Student: The target is an HTH hxlR-type domain-containing protein from Streptomyces.

Target sequence: MAACTTLPPLTADADLAAAFEVLGQKWNGIILHTLATRPARYGELRTAIRPISTKMLAARLRELVDAGLVTHAQLPPGPATYTLTADGRALLTALEHIRTWWQQRIPATPPIS

Starting minibinder: NPIAEKIAYLRRELRRLRRRLAARGGLYLLAQGEGDEAYEGVPEETKNLVHDIRMVRWEIRKYQRRLRAQ

Folding the sequences together gives this model.
């Protein structure tokens, strides 16, 4: 074939790009997965997700609340907790697929000795 | 108006949380940054109250912006 033919243009998927604006941030997937166990107070999340800093955890929680994946619930007479919304819980299925894939892969490991 | 009702609820919770933090002598922490050194030696419940207050303040501002946009 002497004449050039054009290839179809490459495009990034807009929905996937939007999802990874949230999931691509360090700690967000881990925070969501941790809250799957139960609602938690700020200090419980801080202890469970070491070595996240105080400032980083606060910023990530604001982002997750703003994205509609987590809510900060006042549960009188008890303390306020962070909980998954319905959207946050629905996202856990995707996170579990990622976790399962990681567990089953055979990573390239450098020689140990 | 559901947004205005939410703001009113959050303001009541903010007052309650601030009273609890004041009773623990922790109000000064609200003027400090969020870095880990700011919390050196601070009891765990006091730190939880500070973060709850900061989240509630942020939520009030979020809902106030939504109300003005209506």
């Amino acid at each position: 074939m002497a004449a050039c033919t054009t290839l179809p243009p490459l495009t990034a998927d807009a929905d996937l790009a939007a999802a990874f604006e949230v999931l691509g941030q360090k700690w967000n997937g881990i925070i969501l997965h941790t809250l799957a166990t139960r609602p938690a107070r700020y200090g419980e999340l801080r202890t469970a997700i070491r070595p996240i800093s105080t400032k980083m955890l606060a910023a990530r929680l604001r982002e997750l609340v703003d994205a509609g994946l987590v809510t900060h619930a006042q549960l009188p007479p008890g303390p306020a907790t962070y909980t998954l919304t319905a959207d946050g819980r629905a996202l856990l299925t995707a996170l579990e697929h990622i976790r399962t894939w990681w567990q089953q892969r055979i990573p390239a490991t450098p020689p140990i000795s | 108006n559901p947004i205005a009702e939410k703001i009113a609820y959050l303001r009541r919770e903010l007052r309650r949380l601030r009273r609890r933090l004041a009773a623990r002598g922790g109000l000064y922490l609200l003027a400090q940054g969020e870095g880990d050194e700011a919390y050196e030696g601070v009891p765990e419940e006091t730190k939880n109250l500070v973060h709850d207050i900061r989240m509630v303040r942020w939520e009030i501002r979020k809902y106030q912006r939504r109300l003005r946009a209506q």

Tutor: Every structure and every effect on binding here is a computer prediction, not a measurement.

Student: The first candidate carries the binder swap D36Y. Does binding go up, go down or stay flat?

Tutor: Down, by prediction. The binder's D36 sits in a loop, forming a salt bridge with target R46 and hydrogen bonds with the side chain and backbone of target T54. Tyrosine keeps none of these, which suggests the spot suits a small, negatively charged group. The starting sequence remains the working design.

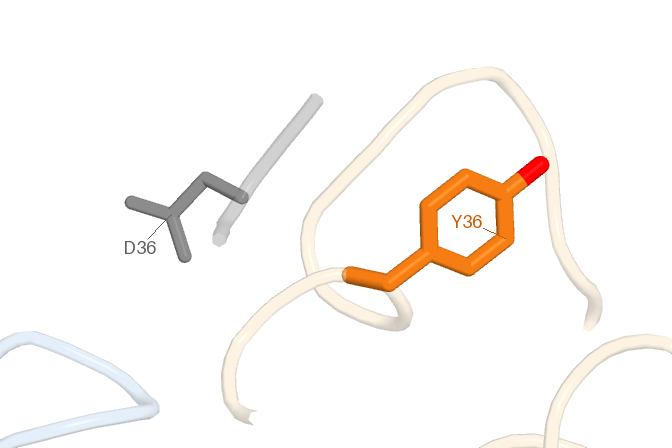
D36Y with the old binder laid onto the new pose, the old side chain gray and the new orange; target residues, blue in other close-ups, are too distant to be drawn. Only one of the repeated predictions is pictured each time, with dashes for its possible hydrogen bonds; the text follows the consensus of the predictions, so the two can differ.

Student: Is the W58D candidate a weaker or stronger partner for the target?

Tutor: Far weaker, the prediction says. On the binder's third helix, W58 rests against target R62, V65 and D66. With aspartate, the binder cannot be reliably placed on the target. Losing the broad ring probably matters, and an acid may also repel target D66.

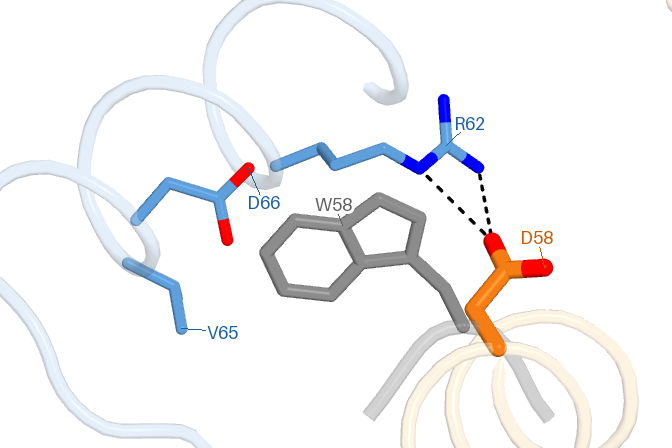
W58D beside target R62, V65 and D66.

Student: Does combining Y9Q, E13Y, E45Y and D52P leave binding intact?

Tutor: No, it severely impairs predicted binding. In the working design, Y9 and E13 of the first helix lie against target Q74. On the third helix, E45 and D52 form salt bridges with target R41, and D52 also hydrogen-bonds to target H72. The candidate has no convincing bound arrangement. Removing those acids and putting proline in a helix are both plausible causes, but no swap is isolated.

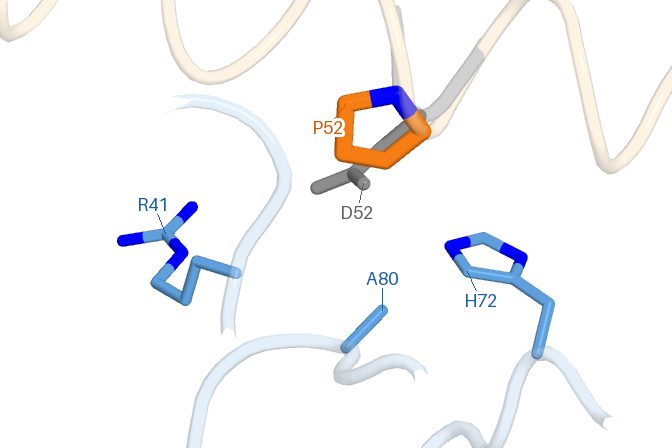
D52P, laid onto the earlier design's pose, with target R41, H72 and A80.

Student: Up, down or flat for E34D?

Tutor: Flat, as modelled. The binder's loop residue E34 touches target K55 and pairs with the charge of target R62. The shorter aspartate keeps only the K55 contact, so that salt bridge seems dispensable here. The working design keeps E34.

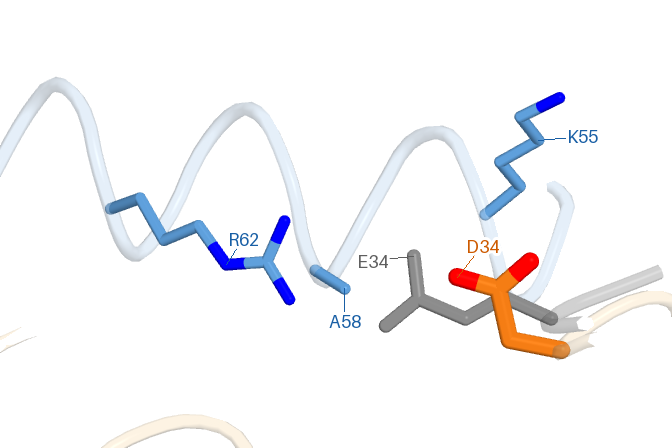
E34D with target K55, A58 and R62.

Student: Does W58Q make a weaker or stronger partner?

Tutor: A much weaker one is predicted. Tryptophan's packing against target R62, V65 and D66 gives way to an uncertain placement of the whole binder. Glutamine is neutral, so charge repulsion cannot explain both swaps at this position. The missing ring is the likelier shared cause.

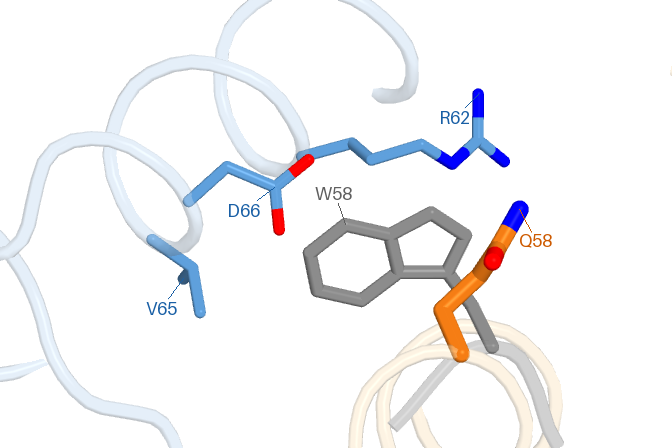
W58Q near target R62, V65 and D66.

Student: Does V56T leave binding intact?

Tutor: Yes, and predicted binding improves. On the binder's third helix, V56 only grazes target H72 and Q74. Threonine is similar in size but has a hydroxyl, and its new hydrogen bond to Q74 may explain the gain. Elsewhere, binder M55 trades contact with target L61 for V65, and binder K47 comes near the like charge of target R46. V56T joins the working design.

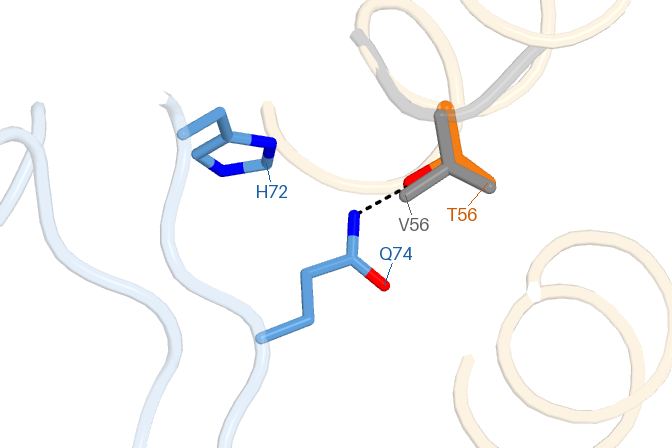
V56T with target H72 and Q74.

Student: Which way does E59A move binding: up, down or flat?

Tutor: Down, in the prediction. The binder's E59, also on the third helix, leans on target H72 and hydrogen-bonds to it. Alanine makes no lasting contact, presumably because it is too short to reach the target. E59 stays.

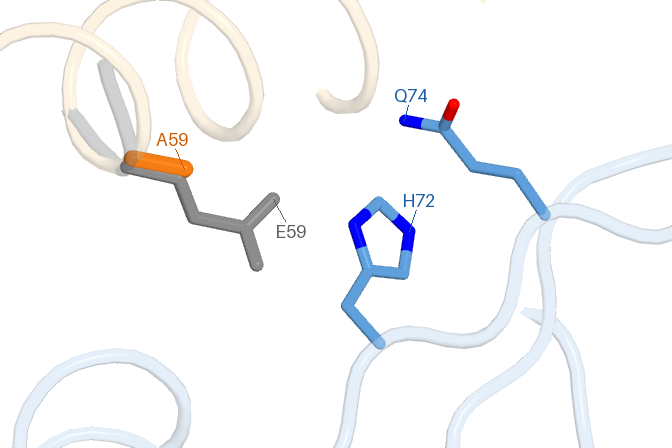
E59A alongside target H72 and Q74.

Student: Is the W58V candidate weaker or stronger?

Tutor: Far weaker, as computed. No dependable bound position emerges. Valine is hydrophobic, but apparently too small to cover target R62, V65 and D66 as tryptophan does, and its branching near the backbone is generally unfavorable in helices.

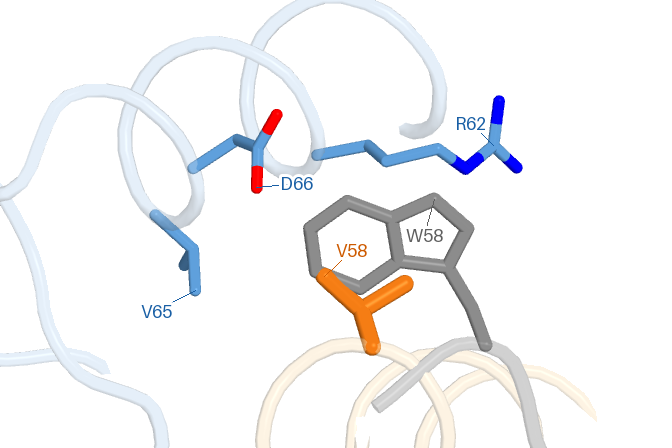
W58V with target R62, V65 and D66.

Student: Does binding hold up with K47R?

Tutor: No, it is predicted to weaken. K47, on the binder's third helix, sits near target R46, both positively charged. Arginine keeps that charge and finds no steady partner. Meanwhile binder E34 gains packing with target K55, and binder D36 a salt bridge with R46, so the contacts do not explain the decline. K47 is retained.

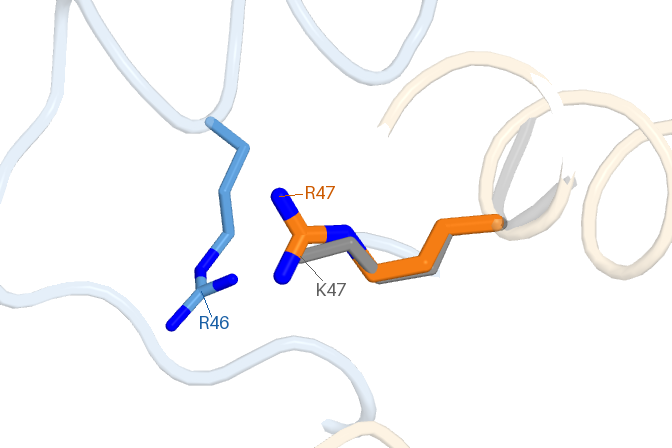
K47R near target R46.

Student: Up, down or flat with K62M?

Tutor: Up, by prediction. The binder's K62, on the third helix, hardly meets target V65 and D66, whereas methionine settles against D66. A flexible, uncharged chain may fit this surface better. The gain could also be indirect: binder R16 now touches target P76, binder D36 pairs with target R46, and binder R66 hydrogen-bonds to the backbone of target D66. Binder K47 also no longer sits close to R46. The working design takes K62M.

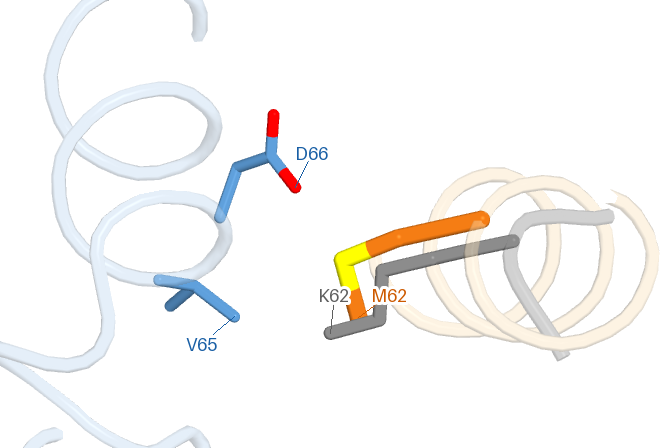
K62M with target V65 and D66.

Student: Is W58F a weaker or stronger partner?

Tutor: Apparently neither, going by the prediction. Phenylalanine loses touch with target V65 but still covers target R62 and D66, and binder M55 regains target L61. A smaller aromatic ring seems able to do what aspartate, glutamine and valine cannot. With no clear gain, the working design is unchanged.

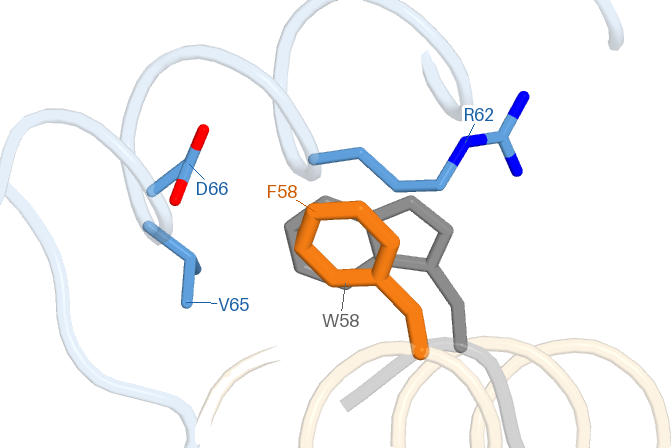
W58F beside target R62, V65 and D66.

Student: Do Y9N, H51W, W58Y and R66Y together leave binding intact?

Tutor: No, modelled binding falls sharply. In the working design, Y9 hydrogen-bonds to the backbone of target Q74, and H51 nestles among target Y42, A58 and Y82, hydrogen-bonding to the last. Binder W58 covers its usual patch, while binder R66 holds target D66 by a salt bridge and a backbone hydrogen bond. The candidate's placement is too uncertain to show what survives. Tryptophan might crowd binder position 51, but the blame cannot be divided.

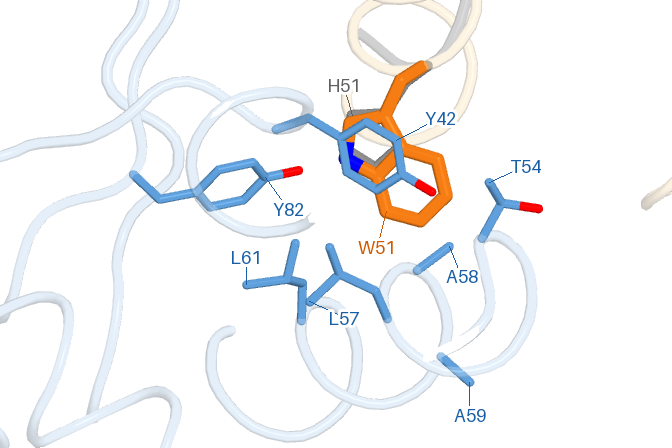
H51W, laid onto the earlier design's pose, among target residues including Y42, A58 and Y82.

Student: With L17Q, G35S, D36K and N48E, is binding up, down or flat?

Tutor: Down, as computed. Binder Q17, on the first helix, gains a hydrogen bond to target Q74. Binder E48, on the third, keeps asparagine's hydrogen bond to the backbone of target G43 and adds a salt bridge with target R41. In the binder's loop, however, S35 and K36 lose contact with target T54, and the salt bridge to target R46 goes too. So do those from binder E34 to target R62 and from binder E45 and D52 to R41. Losing D36 is a reasonable suspect given D36Y, though it is not isolated here. None is kept.

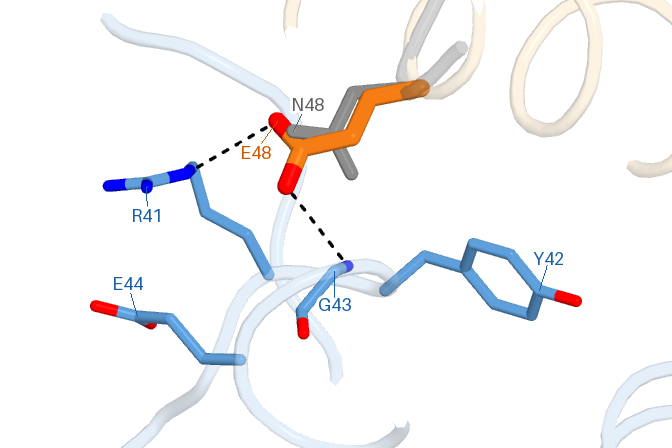
N48E with target R41, Y42, G43 and E44.

Student: Is G35D alone weaker or stronger?

Tutor: Neither, it appears from the modelling. The binder's G35 brushes target T54, and aspartate instead brushes target K55. The opposite charges form no salt bridge, which may be why little changes. The working design stays as it is.

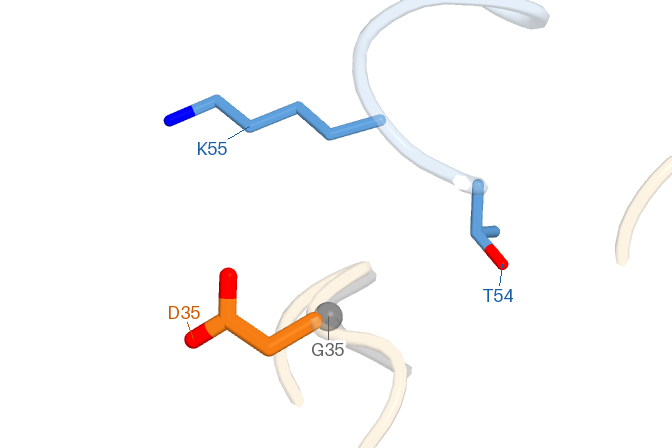
G35D near target T54 and K55.

Student: Does the set E13V, G35D, W58F and E59M leave binding intact?

Tutor: Yes, and it improves the predicted binding. Binder V13 gives up glutamate's contacts with target Q74 and P76, while binder D35 and F58 behave as they do singly. Binder M59 exchanges glutamate's hold on target H72 for packing against target V65, the residue F58 leaves uncovered. Unlike alanine, methionine may be long enough to replace the contact it removes.

Binder E34 also gains a backbone-to-backbone hydrogen bond with target K55, and binder M55 reaches target L61. Binder Y9, R16 and H51 lose contacts with target Q74, P76 and A58, respectively. F58 and M59 may complement each other, but the credit belongs to the set, and all four swaps enter the working design.

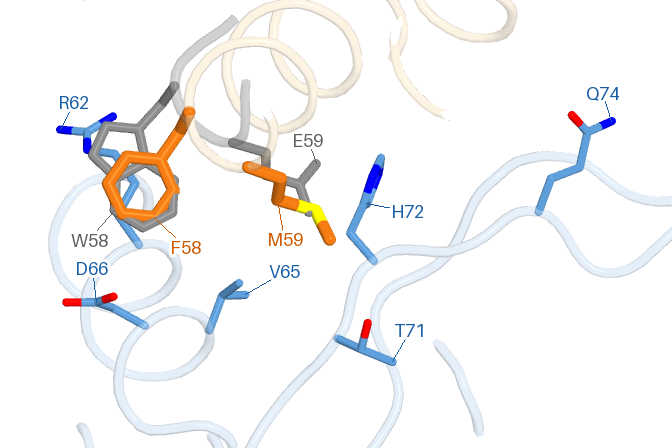
W58F and E59M with target residues including R62, V65, D66 and H72.

Student: Up, down or flat for M55Q?

Tutor: Far down, by prediction. From the middle of the binder's third helix, M55 fits among target L61, R62, V65, H72 and Y82. Glutamine keeps H72 and Y82, even hydrogen-bonding to Y82, but loses the rest. That bond evidently cannot repay the lost nonpolar packing, so M55 stays.

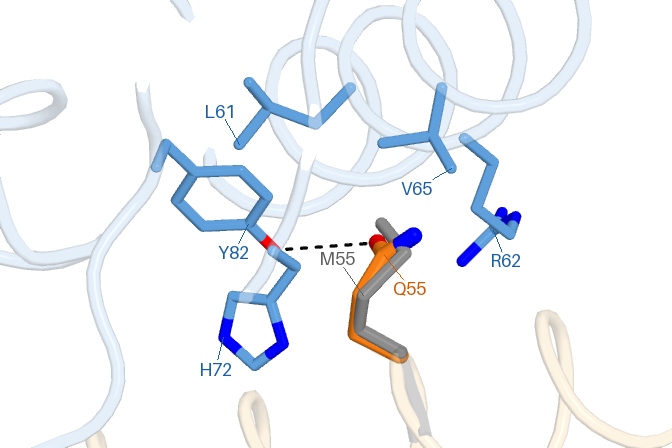
M55Q among target L61, R62, V65, H72 and Y82.

Student: Which design comes out best overall?

Tutor: The one carrying E13V, G35D, V56T, W58F, E59M and K62M. It is predicted to bind far better than the start, with a confidently modelled interface.

Its sequence: NPIAEKIAYLRRVLRRLRRRLAARGGLYLLAQGEDDEAYEGVPEETKNLVHDIRMTRFMIRMYQRRLRAQ

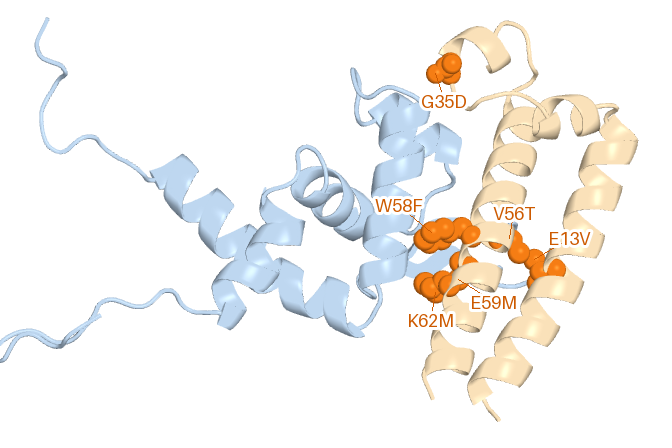
The whole final complex, with the target pale blue, the binder pale orange and side chains that differ from the start as orange spheres.

Student: What does this target want from a binder?

Tutor: The predictions favor a helix that lays nonpolar side chains across target L61, R62, V65 and D66. The clearest needs are methionine at binder position 55 and an aromatic ring, tryptophan or phenylalanine, at 58. Binder M62 extends that patch, as does M59, though its support comes only from a combination.

Around the patch, they favor well-placed polar groups: binder D36 against target R46 and T54, and binder T56 against target Q74. Binder E45 and D52 pair with target R41, binder R65 and R66 pair with target D66, and binder H51 rests on target Y42, though none of these is tested alone.

They disfavor small or polar replacements at binder position 58, glutamine at 55, alanine at 59, arginine at 47 and losing the acid at 36. A new hydrogen bond or salt bridge is not enough to expect better binding if it costs established packing or other pairings.